The target is a bacterial SRPBCC family protein: MQRLIFDHDYSLPPERVFAYLSEHENLGPLFGARILRLRDGTDGHRNGVGSARELKVGPAPPFEETVTEFVPNELIAYEITKGSPLKGHHGEMRFTPEGEGTHLHYEIAFSSKLPGVDFIVAQGLKRNVAKGLASVESAA

The starting binder is a nanobody (VHH): QLQLVESGGGLVQAGGSLRLSCTASGSVFVAGWFRQGPGKEREFVAVIGTGEGLTYYVDSVKGRFTISRDNAKNTLYLQMNSLKSEDTAVYYCAAIDLKRLENVYWGKGTRVTVSS

Residues are numbered sequentially along each chain, not by an antibody scheme. All structures and outcomes here come from computation, and none is measured in an assay.

The site is largely nonpolar. It comprises target loops around Ala60, Pro85 and Leu114, and a helix bearing Val117, Phe119, Ile120 and Gln123. At the start, binder Phe34, Ala94, Ile96, Val104 and Trp106 gather around target Leu114. Binder Val30, Val47, Leu54 and Tyr56 meet the helix, while Phe29, Leu98, Leu101 and Glu102 reach the other two loops.

The first mutant, F29Y, leaves predicted binding about the same. Either ring rests on target Ala60, and the added hydroxyl appears to gain nothing. Binder Phe44 loses its contact with target Pro115 at no evident cost. The starting design remains the current lead.

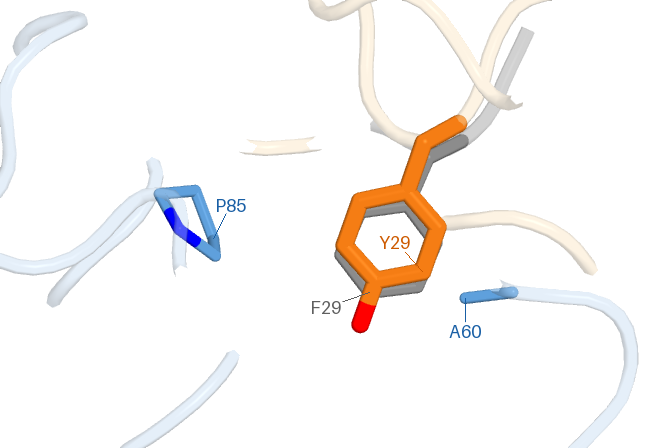
F29Y near target Ala60 and Pro85, with the old side chain in gray, the new one in orange and target residues in blue. Here and below, any dashes link polar atoms that lie close in one sampled model; the text follows the consensus of the predictions, so the two can differ.

With G51F and R100N together, predicted binding is stronger. Binder Gly51 has no lasting contact, whereas the phenylalanine reaches target Val57 and Pro59. Position 100 only grazes target Pro61 before and after. Elsewhere, binder Ile96 lets go of target Pro85, and binder Leu101 of target Ser84. An aromatic ring covering nonpolar loop surface is a plausible source of the gain, although neither substitution is tested alone. Both pass into the current lead.

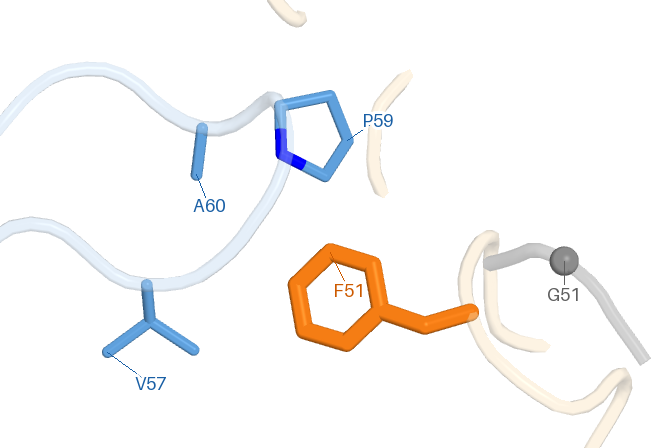
G51F beside target Val57, Pro59 and Ala60.

Combining I48R, F51H, L101V and E102L sends computed binding sharply down. Leucine cannot make the hydrogen bond from binder Glu102 to the backbone of target Gly83. Histidine keeps target Pro59 but loses Val57, and arginine gives up a marginal contact with target Ile120. The valine still meets target Pro61 and Pro85 and adds Ser84. The losses at positions 51 and 102 may both matter, but their shares cannot be separated.

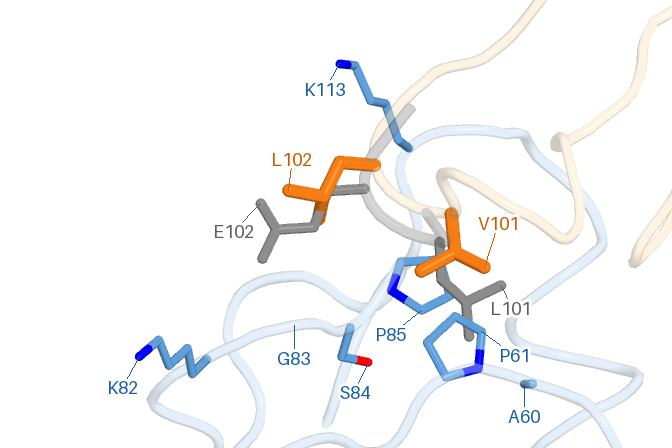
L101V and E102L among target Pro61, Gly83, Ser84, Pro85 and Lys113.

E102N on its own makes predicted binding weaker. The asparagine forms a hydrogen bond to target Lys113, but the glutamate's hydrogen bond and packing with target Gly83 are gone. The shorter, neutral side chain apparently cannot replace what glutamate offers, whether that is reach or charge.

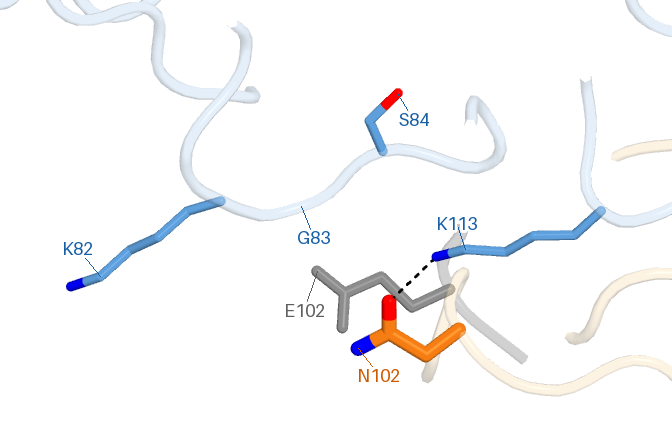
E102N with target Lys82, Gly83, Ser84 and Lys113.

For the mutant carrying A95Y, L101M, E102N and V104Q, predicted binding is far weaker. The binder cannot be placed reliably, so its new contacts are unknown. In the current lead, Leu101 lies against target Pro61 and Pro85, and Val104 against target Leu114, which binder Ala95 also brushes. Disturbing these nonpolar contacts may add to the cost already seen for E102N.

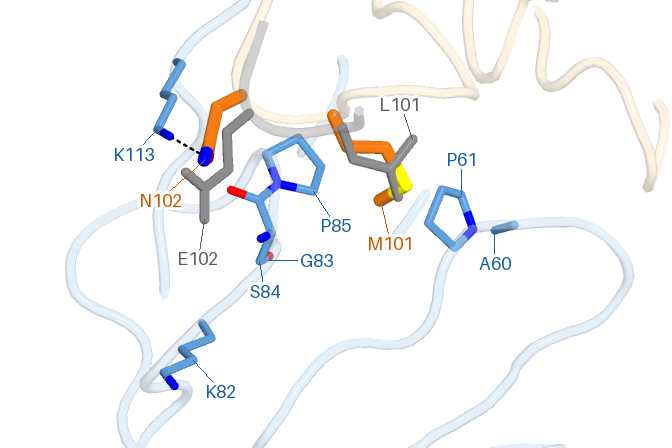
L101M and E102N near target Pro61, Gly83, Pro85 and Lys113.

Computed binding goes down with K99W. The lysine only skims target Pro61, and the much larger tryptophan does no more than skim Pro59 and Pro61, so little of its ring is put to use. Binder Val104 gains a contact with target Lys113. These contacts do not explain the decline.

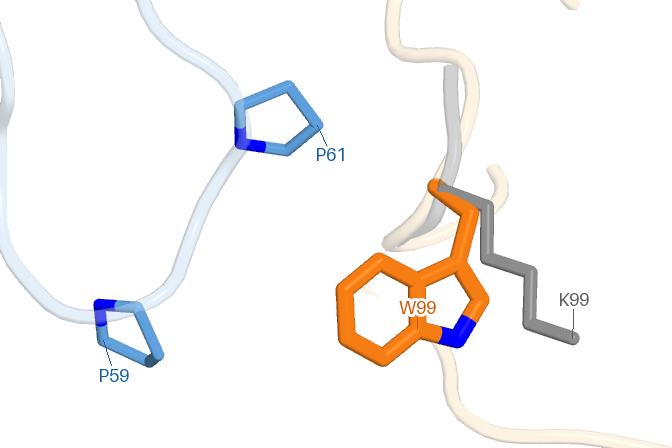
K99W beside target Pro59 and Pro61.

Pairing Y56I with E102L makes predicted binding much weaker, and no dependable model of the complex emerges. The pair removes both the binder ring that lies on target Phe119 and the side chain that hydrogen bonds to target Gly83. Either loss could contribute, and every replacement of Glu102 so far belongs to a mutant that falls behind.

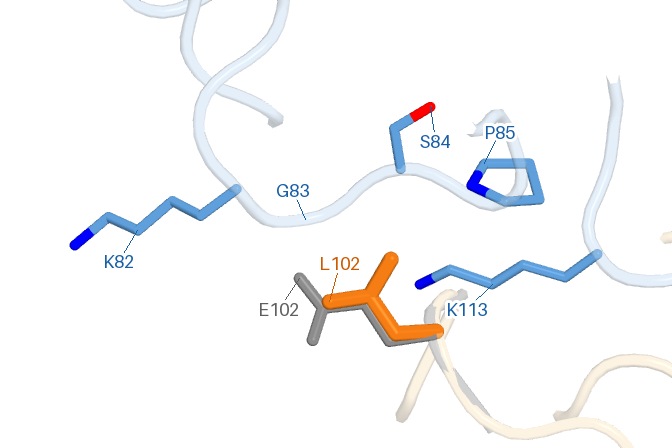
E102L, laid onto the earlier design's pose, near target Gly83, Ser84, Pro85 and Lys113.

The single substitution V104W lowers computed binding. Tryptophan keeps the valine's contact with target Leu114 and adds Lys113, while binder Ile96 regains target Pro85. The contacts alone therefore do not account for the result. One possibility is that so large a ring fits awkwardly among the binder residues already surrounding target Leu114.

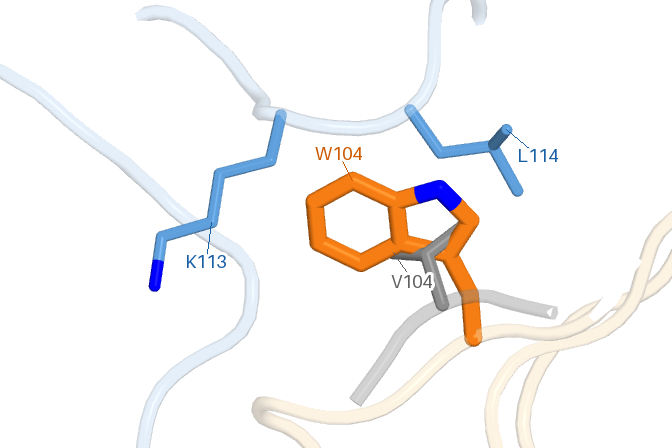
V104W against target Lys113 and Leu114.

When V47Y, F51Y, A95I and I96Y are made together, computed binding drops steeply. All four enlarge a side chain, and the binder's placement becomes uncertain. In the current lead, Val47 sits against target Gly116 and Ile120, and Ile96 against target Leu114. Tyrosines may overfill these spaces, though no single substitution can be blamed.

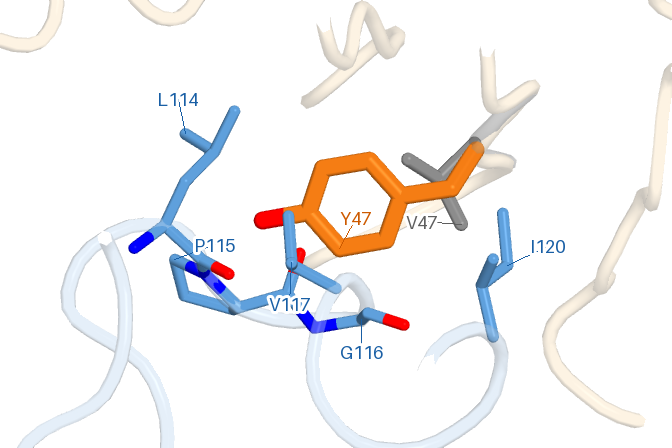
V47Y, superimposed on the earlier design's pose, with target Leu114 to Val117 and Ile120.

With I96G alone, predicted binding is far weaker. Glycine removes the branched side chain that rests on target Leu114, and the mutant has no well-defined position on the target. Ile96 thus appears central to the nonpolar interface, although the extra backbone freedom of glycine may also unsettle the binder loop that begins here.

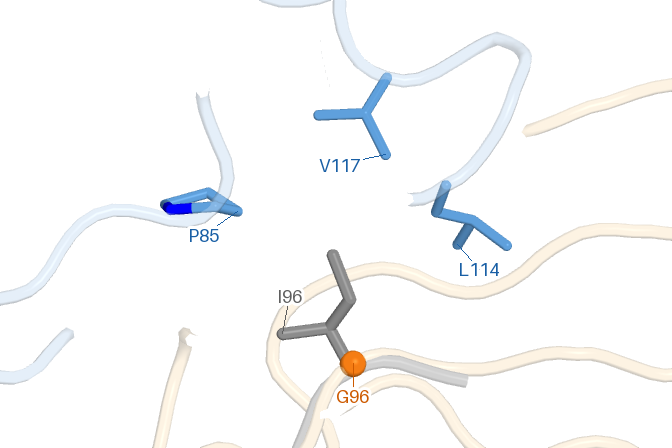
I96G with target Pro85, Leu114 and Val117.

V30A sends computed binding up. The valine packs against target Val117, whereas alanine only lightly touches Val117 and Leu114, and neighbouring binder Phe29 gains a contact with target Pro85. Trimming one side chain may let those around it settle more favorably. This mutant becomes the current lead, adding V30A to G51F and R100N.

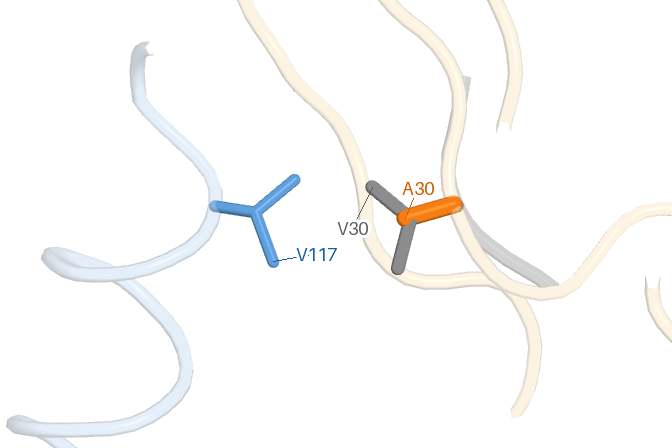
V30A beside target Val117.

The set F51L, T55V, I96R and L98Q leaves predicted binding much weaker, with no trustworthy arrangement from which to read new contacts. In the current lead, Ile96 touches target Pro85, Leu114 and Val117, a nonpolar setting likely to suit a charged arginine poorly. Binder Phe51, Thr55 and Leu98 meet target Pro59, Gln123 and Ala60 respectively, so their replacements may share the cost.

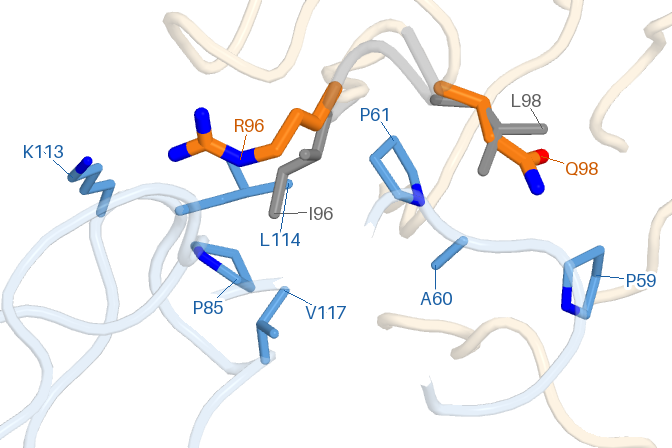
I96R and L98Q, laid onto the earlier design's pose, near target Ala60, Pro85, Leu114 and Val117.

Computed binding falls for the double mutant T55D and A95F. The backbone hydrogen bond between binder Thr55 and target Gln123 disappears, leaving the aspartate in only glancing contact with target Ile120 and Gln123. Phenylalanine, despite its size, loses the alanine's faint contact with target Leu114. The missing hydrogen bond is a possible cause, but it is not isolated.

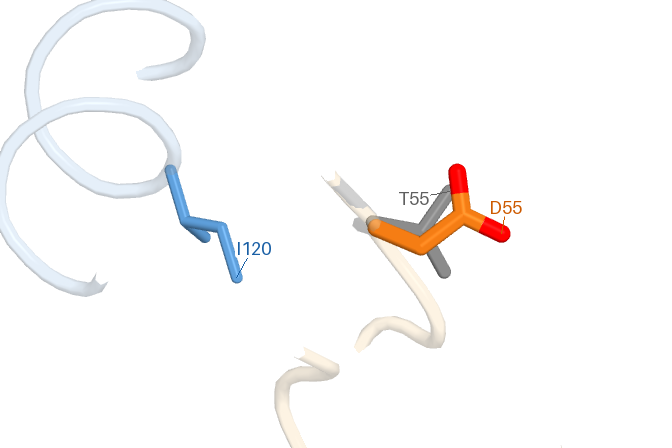
T55D near target Ile120.

V104T leaves computed binding essentially unchanged. Threonine has nearly the shape of valine and keeps the contact with target Leu114, though not the one with Lys113. Set beside V104W, this suggests that the position tolerates a hydroxyl more readily than bulk. The current lead keeps its valine.

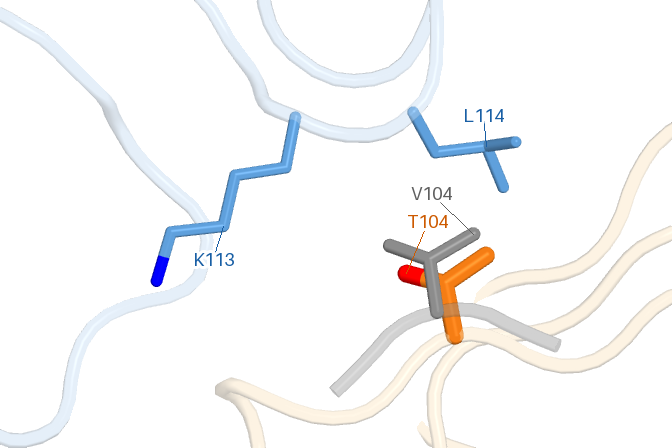
V104T against target Lys113 and Leu114.

Predicted binding is far weaker after V47W. The valine lies against target Gly116, where the absence of a side chain lets the binder come close to the target backbone. An indole ring probably has no room there, and the mutant cannot be positioned with confidence. The earlier mutant containing V47Y fits the same reading.

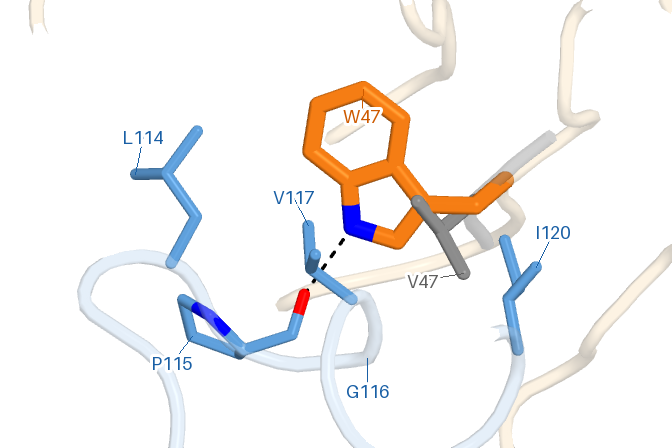
V47W with target Leu114, Pro115, Gly116, Val117 and Ile120.

With F29Y, G49L, L54D and V104T together, predicted binding is stronger. Binder Gly49 scarcely reaches target Ile120, but leucine packs against both Val117 and Ile120 on the helix. The aspartate retains the contact with target Ile120, the tyrosine keeps target Pro85 while leaving Ala60, and the threonine only brushes target Lys113 and Leu114.

The surrounding contacts shift too. Binder Phe51 gains target Ala60 and Pro61, and binder Tyr56 gains target Ile120. Binder Thr55 loses its hydrogen bond to target Gln123, and binder Ala94 and Ile96 lose target Leu114 and Val117 respectively. Since F29Y and V104T were each neutral alone, the new packing by Leu49 is an attractive explanation, but the gain belongs to the group. All four are carried forward.

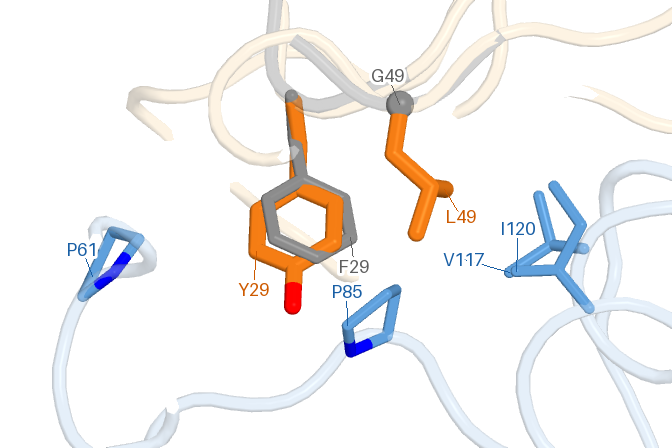
F29Y and G49L, with the old binder laid onto the new pose, near target Pro61, Pro85, Val117 and Ile120.

The best design overall carries F29Y, V30A, G49L, G51F, L54D, R100N and V104T. Its predicted binding is far stronger than that of the starting nanobody, and its interface is modelled with confidence.

Its sequence is: QLQLVESGGGLVQAGGSLRLSCTASGSVYAAGWFRQGPGKEREFVAVILTFEGDTYYVDSVKGRFTISRDNAKNTLYLQMNSLKSEDTAVYYCAAIDLKNLENTYWGKGTRVTVSS

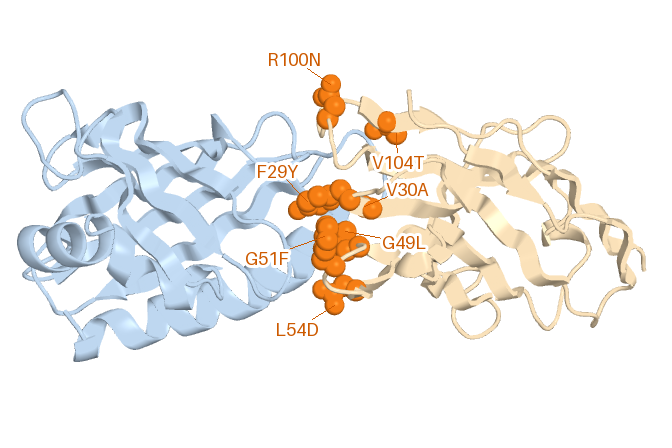
The whole final complex, with the target in pale blue, the binder in pale orange and the side chains that differ from the start as orange spheres.

For this target, the predictions favor a closely fitted nonpolar centre. Binder Phe34, Phe44, Val47 and Ile96 cover the target stretch from Leu114 to Gly116, with a compact side chain preferred at position 47 and a substantial aliphatic one at 96. The favored designs extend this surface where the binder began with glycine: Phe51 lies across target Pro59 to Pro61, and Leu49 joins the aromatic Tyr56 on the target helix. Binder Tyr29 and Leu101 cover target Pro85. Alanine is preferred to valine at binder position 30, and either valine or threonine serves at 104. Glutamate is the favored residue at 102, where in the final model it forms a salt bridge with target Lys87 and a backbone hydrogen bond with target Lys113.

The predictions disfavor tryptophan at binder positions 47, 99 and 104, removal of the Ile96 side chain, and replacement of Glu102. Larger residues at position 95 also accompany weaker computed binding, though they are seen only alongside other substitutions. Added bulk appears useful only where there is both room for it and nonpolar target surface within reach.